Engineer: This site mixes acidic and basic side chains with small polar groups, mostly on helices. How does an antibody satisfy so many charges and hydrogen-bonding groups at once? The target is an HTH cro/C1-type domain-containing protein from Chloroflexia.

Target: MTYLRIKELAEEQGLNITTFARKAELSYTTAHNLWHDRTDQLNRRTLDRAATALGVTVSDLFGGKPGVPQESDQGSDEGYTKRSGV

Starting antibody Fv: VH: QVQLQESGPGLVAPSQSLSITCTVSGFSLSDNIVNWVRQPPGKGLEWLGMITSSGTTHYNSALKSRLSISKDNSKSQVFLKMNSLHTDDTARYYCARNDDDLIRYWGQGTTLTVSS VL: DIVLTQSPASLSASVGETVTITCRASGNIENLLAWYQQKQGKSPQLLVYSASNLADGVPSRFSGSGSGTQYSLKINSLQPEDFGSYYCQHNFKAPYTFGGGTKLEIK

Predicted starting complex, target first:
């Protein structure tokens, strides 16, 4: 399963949700959702901002093994998290 | 229910080393930061350091050379080690967990006395 | 490391009075300041976060204010349960230092 490493990476640098949000130029709500891995929808700009703030590539924001496709999960890309496509 | 409990030796001689264990329950160490904070008798709180979800450590700069924080996620334990103790290391030692940005949950603390 | 300087170190006041405790940071902490209350023999408890937000369950007679390097905790209409020690702590960047504390005693 794919998961976001944003909390892990930010904590290693001594950041918290608020300081990560400010550094990434994201709203607190967006940062909070990324931190807790609570969003099914990730746009490219948000990922680019998070990666830049943490000094990593977008691909580094993700962990896990390649998923097994489910009937409703057709388009998993590196850099995206998708739970229910519909 | 989130709980943290410190246990330590109580009394240690100067120049020796301290080892205090924080046993946690109600949450996973793989998902949460734990801090160590001490309070000398009649004095204020002093942040000692923390261990992150992934095991990275951050320390109070003044004490960094004498401190080591580690954990065992499977045993739900966090460890504080401090070398070269002096009498002014006498304090109550707390472990405490963050809730998002801030320390929210505290143990009861355990008292360390450094005396000959 | 960012140093937080609290004043006063000790304060005596009567029930019903209004008191103010200050916390001065050695650098700009961008409102990332928390206040904790510690009653005798107890662990600290969060009162205020991000300079001015009350934690859940904290009475409205408590208020925090400030920005940059200057912060304050105000207690209106002091109650018997408010006596104890108060600490500021920043969460701007590690190390997350505490202020030296203010002991609030009944006059």
């Amino acid at each position: 399963m794919t998961y976001l490493r944003i909390k892990e990476l930010a904590e290693e640098q001594g950041l918290n949700i608020t300081t990560f949000a400010r550094k990434a130029e994201l709203s607190y709500t967006t940062a909070h959702n990324l931190w807790h891995d609570r969003t099914d929808q990730l746009n490219r700009r948000t990922l680019d901002r998070a990666a830049t703030a943490l000094g990593v590539t977008v691909s580094d924001l993700f962990g896990g093994k390649p998923g097994v496709p489910q009937e409703s999960d057709q388009g998993s890309d590196e850099g995206y998290t998708k739970r229910s496509g519909v | 229910q989130v709980q943290l409990q410190e246990s330590g030796p109580g009394l240690v001689a100067p120049s020796q080393s301290l080892s205090i264990t924080c046993t946690v329950s109600g949450f996973s160490l793989s998902d949460n930061i734990v801090n160590w904070v001490r309070q000398p008798p009649g004095k204020g709180l002093e942040w000692l350091g923390m261990i992150t979800s992934s095991g990275t450590t951050h320390y109070n700069s003044a004490l960094k050379s004498r401190l080591s924080i580690s954990k065992d996620n499977s045993k739900s334990q966090v460890f504080l080690k401090m070398n070269s103790l002096h009498t002014d290391d006498t304090a109550r030692y707390y472990c405490a967990r963050n809730d998002d940005d801030l320390i929210r949950y505290w143990g009861q603390g355990t008292t360390l006395t450094v005396s000959s | 490391d960012i140093v937080l300087t609290q004043s006063p170190a000790s304060l005596s006041a009567s029930v019903g009075e209004t008191v103010t405790i200050t916390c001065r940071a050695s650098g700009n902490i961008e409102n990332l300041l928390a206040w904790y209350q510690q009653k005798q023999g107890k662990s600290p408890q969060l009162l205020v976060y991000s300079a001015s937000n009350l934690a859940d369950g904290v009475p409205s007679r408590f208020s925090g204010s400030g920005s940059g390097t200057q912060y304050s905790l105000k207690i209106n209409s002091l109650q018997p349960e408010d006596f104890g020690s108060y600490y500021c702590q920043h969460n701007f960047k590690a190390p997350y230092t505490f202020g030296g504390g203010t002991k609030l005693e009944i006059k």

Analyst: All structures and outcomes here are computed, not measured. H: and L: mark the antibody's heavy and light chains, each numbered sequentially; residues without a prefix belong to the target.

Engineer: Suppose the first trial changes H:Thr56 to Ser, in CDR-H2. Would this become a poorer binder?

Analyst: No, a better one, by prediction. Both side chains rest against Glu12, and serine keeps the hydroxyl while shedding a methyl. H:Asp101 loses its packing against Ile17, so the contacts don't explain the gain. The serine carries forward.

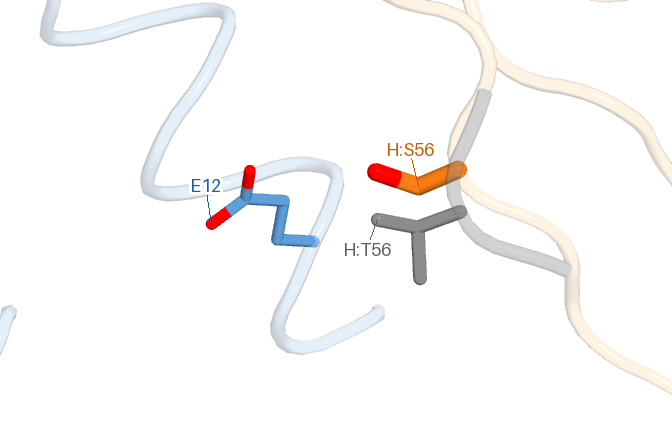
H:Thr56 to Ser beside Glu12, with the old side chain gray, the new one orange and target residues blue. Dashes in these pictures mark polar contacts in a single prediction; only those that persist from model to model count as bonds in the text.

Engineer: Is binding impaired by H:Asp31 to Asn with L:Ala94 to Gly?

Analyst: Yes, it is predicted to be impaired. H:Asn31, in CDR-H1, keeps the backbone hydrogen bond to Lys7 but lacks the complementary charge. L:Gly94, in CDR-L3, gives up a faint contact with Gly14. The antibody shifts, and either replacement could be responsible.

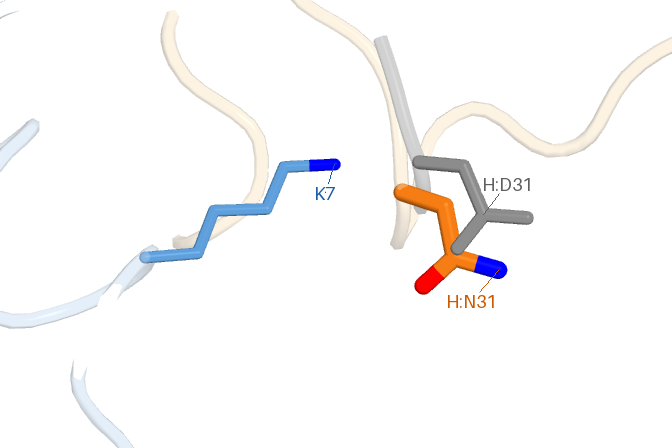
H:Asp31 to Asn beside Lys7.

Engineer: How does H:Asp100 to Ser, in CDR-H3, change binding?

Analyst: It erodes predicted binding. Aspartate lies against Ile17 and hydrogen-bonds to His36. Serine holds neither, probably because it is shorter and uncharged, and contacts with Lys7 and Glu11 go as the antibody moves.

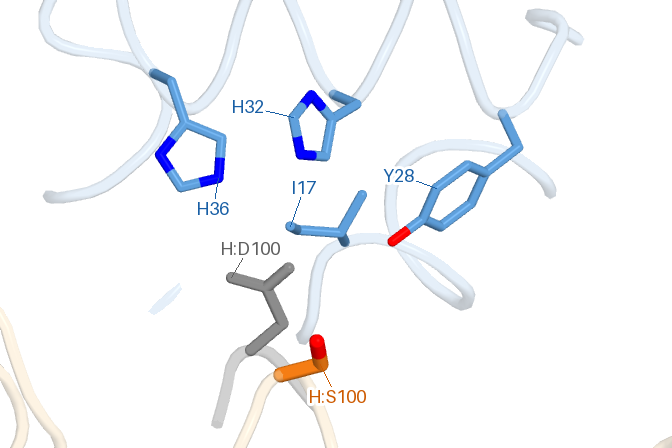
H:Asp100 to Ser with Ile17, Tyr28, His32 and His36.

Engineer: What would happen with H:Ser54 to Asp and H:Ser56 to Lys?

Analyst: Binding would probably weaken sharply. The serines sit against Glu8 and Glu12, but the variant has no reliable predicted placement. Aspartate may repel that acidic patch, or lysine may be too long; the pairing leaves this open.

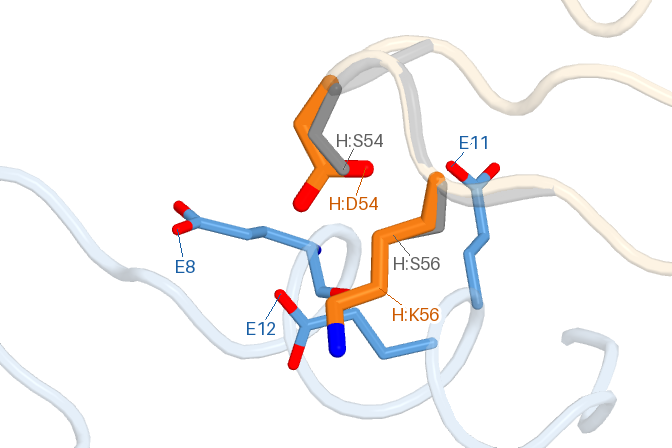
H:Ser54 to Asp and H:Ser56 to Lys overlaid on the earlier pose, with Glu8, Glu11 and Glu12.

Engineer: How does H:Asp101 to Ser with L:Tyr96 to His stack up against the best design so far?

Analyst: Far behind in predicted binding, with no dependable docking. H:Asp101, in CDR-H3, hydrogen-bonds to the backbone of Ile17 and Thr18 and to the Thr18 side chain. A carboxylate suits such exposed backbone NH groups near a helix start. L:Tyr96, in CDR-L3, bonds to the Gly14 backbone. Both shorter replacements may fall short of their partners.

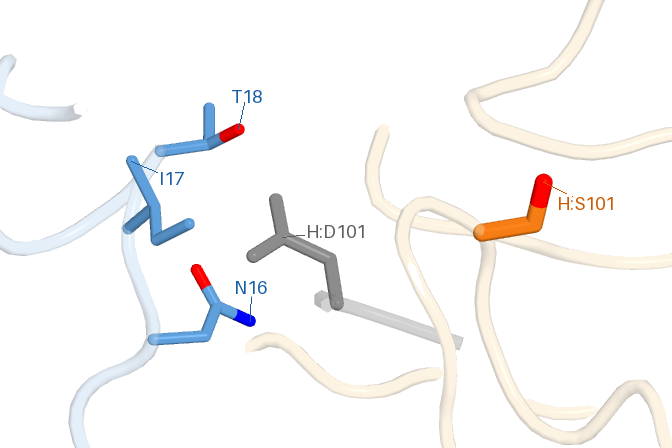
H:Asp101 to Ser overlaid on the earlier pose, with Asn16, Ile17 and Thr18.

Engineer: Would H:Asp31 to Ile with H:Asp101 to Ser make a poorer binder?

Analyst: Yes, a much poorer one in the model. H:Ile31 keeps the backbone bond to Lys7 and meets Asp73. H:Ser101 still touches Asn16 but loses the bonds to Ile17 and Thr18, while H:Asp100 lets go of His36. That points toward H:Asp101 mattering, without isolating it.

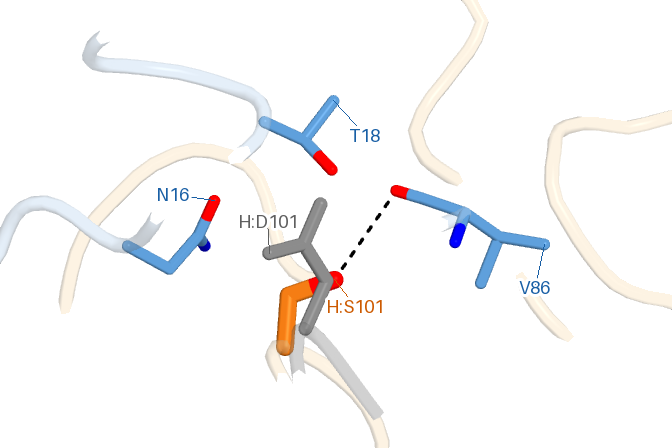
H:Asp101 to Ser with Asn16, Thr18 and Val86, the old binder overlaid on the new pose.

Engineer: Does H:Ser56 to Asp with L:Phe92 to Val impair binding?

Analyst: Yes, according to the prediction. H:Asp56 still rests against Glu12, but now two negative charges are close, and H:Ser54 loses contact with Glu8. Position L:92, in CDR-L3, only grazes Thr19 before and after. Repulsion is plausible, though the valine may contribute.

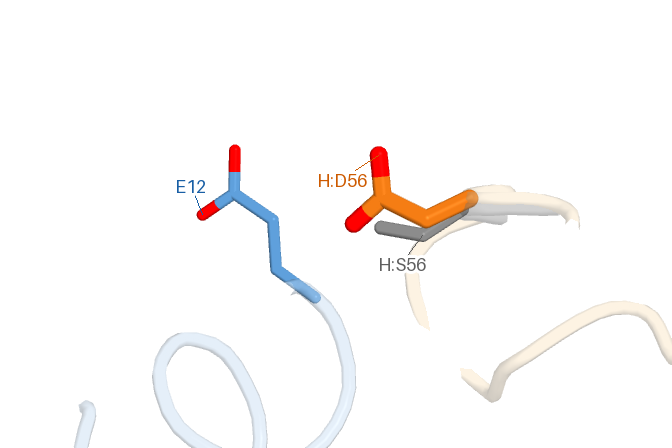
H:Ser56 to Asp beside Glu12.

Engineer: What do H:Ser53 to Asn and L:Glu30 to Lys do to binding?

Analyst: They erode it severely in the prediction, leaving the complex unresolved. H:Ser53, in CDR-H2, hydrogen-bonds to Lys7 and Glu11, where asparagine may not fit. L:Glu30, in CDR-L1, forms a salt bridge with Arg22, which lysine would be expected to repel.

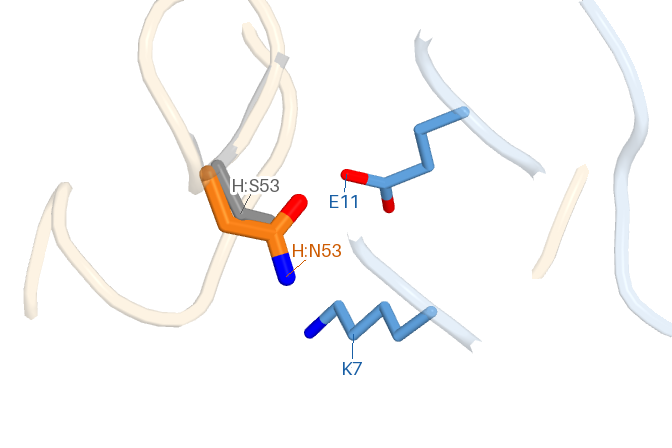
H:Ser53 to Asn overlaid on the earlier pose, with Lys7 and Glu11.

Engineer: Suppose H:Ile33 to Tyr and L:Asn91 to Asp are introduced. What happens?

Analyst: Binding would probably weaken. H:Tyr33, in CDR-H1, adds a hydrogen bond to isoleucine's packing against Glu11, and L:Asp91, in CDR-L3, retains the backbone bond to Asn16. H:Thr52 and H:Ser54 gain bonds to Glu11, but H:Asp31 and H:Ser53 lose theirs to Lys7. New hydrogen bonds need not mean a net gain.

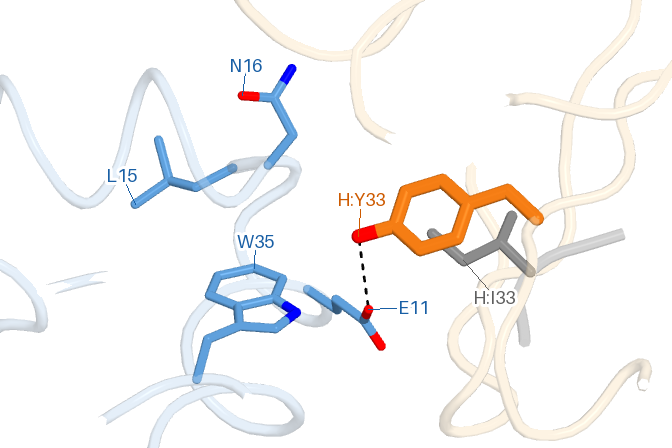
H:Ile33 to Tyr with Glu11, Leu15, Asn16 and Trp35.

Engineer: Where does H:Leu102 to Tyr with L:Asn91 to Tyr stand against the best design so far?

Analyst: Ahead in predicted binding, so both carry forward. Position H:102, in CDR-H3, has no lasting target contact either way, and L:Tyr91 keeps the backbone bond to Asn16. The antibody resettles: H:Asp31 trades its backbone bond to Lys7 for a salt bridge, and H:Ser54 bonds to Glu11, while H:Ile33 leaves it. The rings may act indirectly by reshaping the loops.

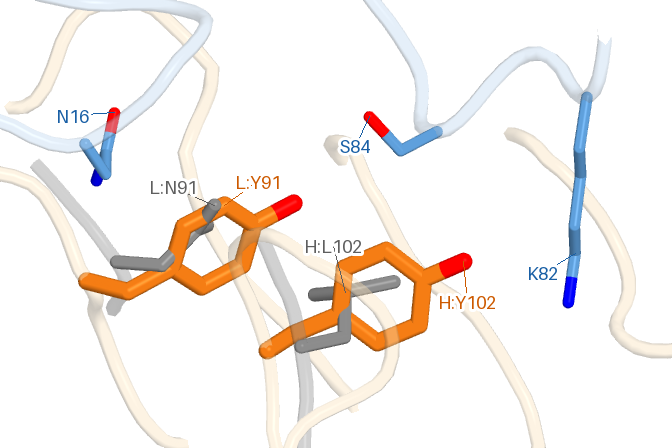
L:Asn91 to Tyr and H:Leu102 to Tyr with Asn16, Lys82 and Ser84, the old binder overlaid on the new pose.

Engineer: With H:Ser56 to Asn and H:Asp101 to Phe, would the antibody bind less well?

Analyst: Yes, far less well by prediction, and its placement becomes uncertain. H:Ser56 now only brushes Glu11 and Glu12, whereas H:Asp101 still bonds to Ile17 and Thr18. A phenyl ring cannot replace those hydrogen bonds, making it the likelier cause.

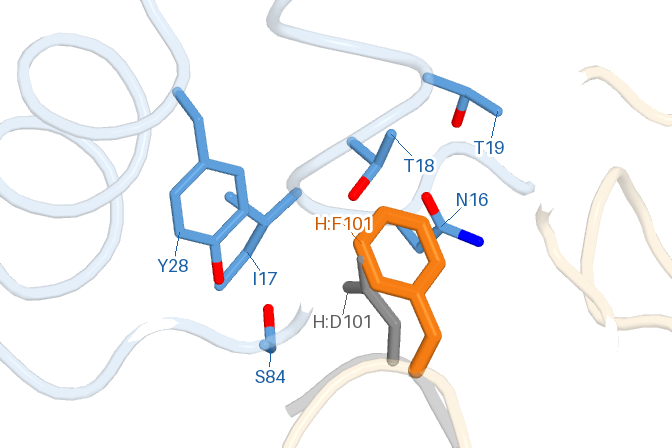
H:Asp101 to Phe overlaid on the earlier pose, with Asn16, Ile17, Thr18, Thr19, Tyr28 and Ser84.

Engineer: Is binding impaired by H:Ser53 to Thr with H:Ser54 to Arg?

Analyst: Yes, heavily, in the model. H:Thr53 keeps serine's contacts with Lys7 and Glu11. H:Arg54 gains a salt bridge with Glu8 but forfeits the bonds to Glu11, and the antibody shifts, breaking the H:Asp31 bridge to Lys7. Close fit may matter more here than opposite charge.

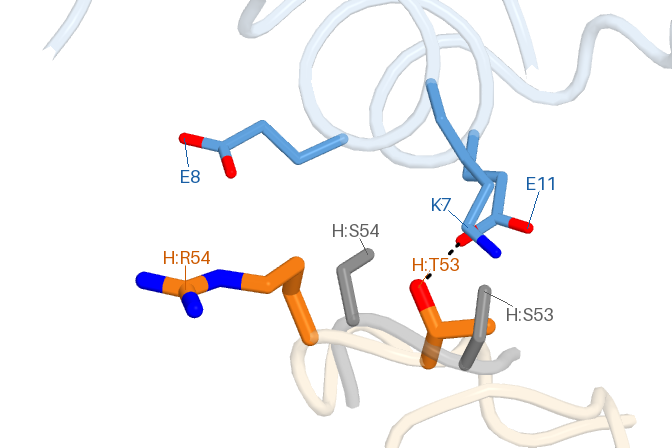
H:Ser53 to Thr and H:Ser54 to Arg with Lys7, Glu8 and Glu11.

Engineer: How do L:Lys93 to Ile and L:Ala94 to Val, in CDR-L3, change binding?

Analyst: They boost predicted binding, and both are kept. L:Val94 reaches Gly14, which alanine does not hold in the preceding design; glycine's missing side chain plausibly leaves room for it. L:Phe92 settles against Thr19, though the H:Asp31 salt bridge goes. Neither residue at L:93 steadily contacts the target, but an indirect contribution remains possible.

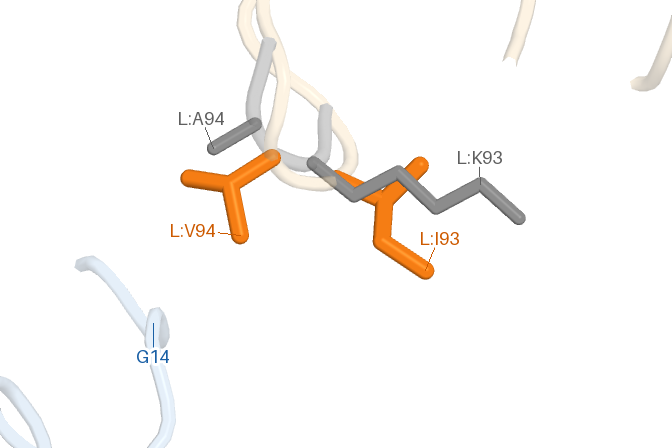
L:Ala94 to Val and L:Lys93 to Ile near Gly14.

Engineer: What would L:Asn31 to Gly, in CDR-L1, do?

Analyst: Probably little at all to binding. Neither residue holds a persistent target contact, so there seems little to lose. The asparagine stays.

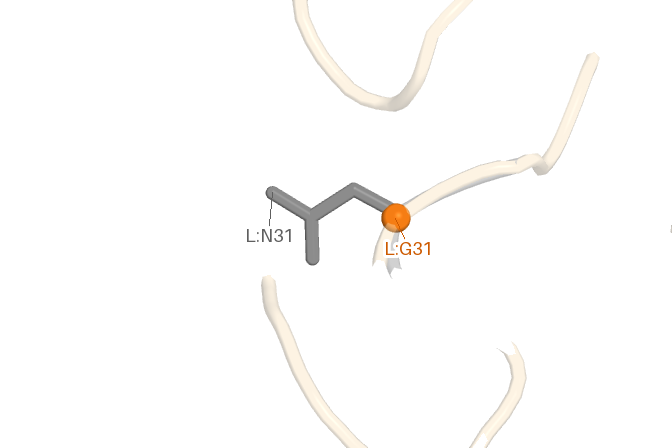
L:Asn31 to Gly, the old binder overlaid on the new pose, with no target residue near enough to draw.

Engineer: How does L:Tyr91 to Asn with L:Tyr96 to Leu compare with the best design so far?

Analyst: Far behind in predicted binding, without a trustworthy arrangement. L:Tyr91 bonds through backbone to Asn16, while L:Tyr96 now just skims Gly14 and Asn16. Earlier designs dock with L:Asn91, which casts suspicion on the leucine, though losing both rings may undermine the loop.

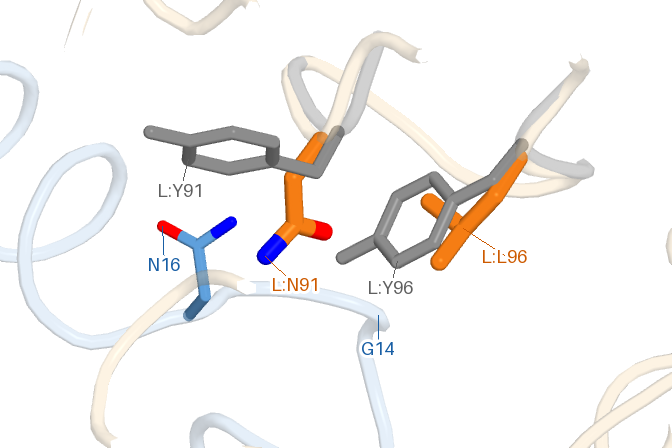
L:Tyr91 to Asn and L:Tyr96 to Leu overlaid on the earlier pose, with Gly14 and Asn16.

Engineer: Would H:Asp100 to Glu make a poorer binder?

Analyst: No, it is predicted to be about as good. Glutamate preserves the packing against Ile17 and the hydrogen bonds to His32 and His36. Given the serine result, the carboxylate seems to matter more than its exact reach. The aspartate stays.

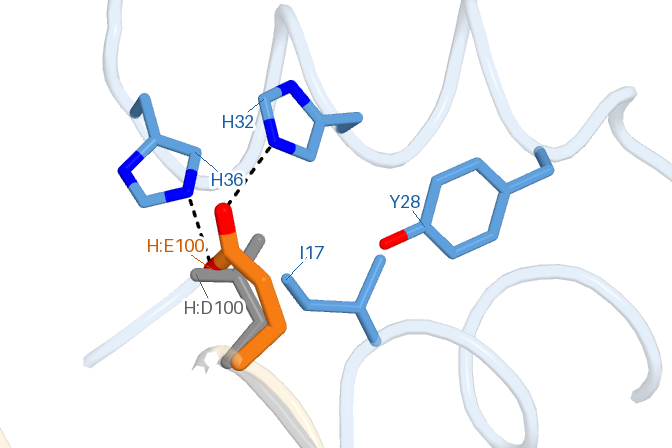
H:Asp100 to Glu with Ile17, Tyr28, His32 and His36.

Engineer: Which design is best overall?

Analyst: The one combining H:Ser56, H:Tyr102, L:Tyr91, L:Ile93 and L:Val94. Its predicted binding is far better than the starting antibody's, and its interface is modelled with confidence.

Final design: VH: QVQLQESGPGLVAPSQSLSITCTVSGFSLSDNIVNWVRQPPGKGLEWLGMITSSGSTHYNSALKSRLSISKDNSKSQVFLKMNSLHTDDTARYYCARNDDDYIRYWGQGTTLTVSS VL: DIVLTQSPASLSASVGETVTITCRASGNIENLLAWYQQKQGKSPQLLVYSASNLADGVPSRFSGSGSGTQYSLKINSLQPEDFGSYYCQHYFIVPYTFGGGTKLEIK

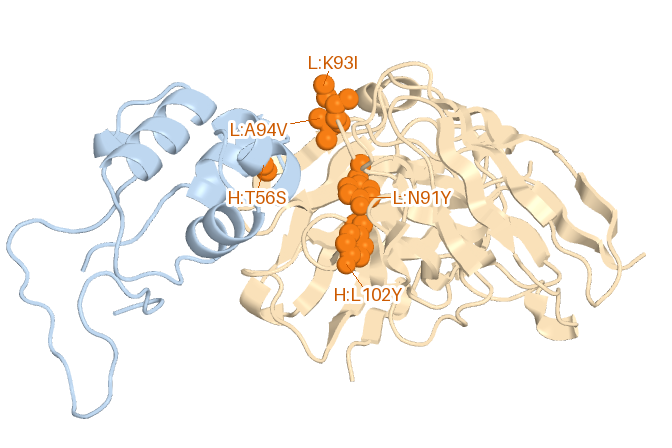
The whole final complex, target pale blue and binder pale orange, with side chains that differ from the start as orange spheres.

Engineer: So what does this target want from a binder?

Analyst: The predictions favor carboxylates at three places: Asp or Glu at H:100 for His32 and His36, H:Asp101 for Ile17 and Thr18, and L:Glu30 for Arg22. Around Glu8, Glu11 and Glu12 they favor small hydroxyl residues, H:Thr52 and serines at H:53, H:54 and H:56, with H:His58 bonding to the Glu11 backbone. Along Gly14 to Thr19 they favor packing from L:Val94, L:Phe92 and L:Leu32, supported by tyrosines at L:91, L:96 and H:102.

They argue against removing those carboxylates, putting bulky or charged side chains on the CDR-H2 serine positions, facing Arg22 with a positive charge, or replacing L:Tyr96. Only H:Ser56 and the H:100 preference rest on single replacements; the rest is inferred from contacts and paired changes.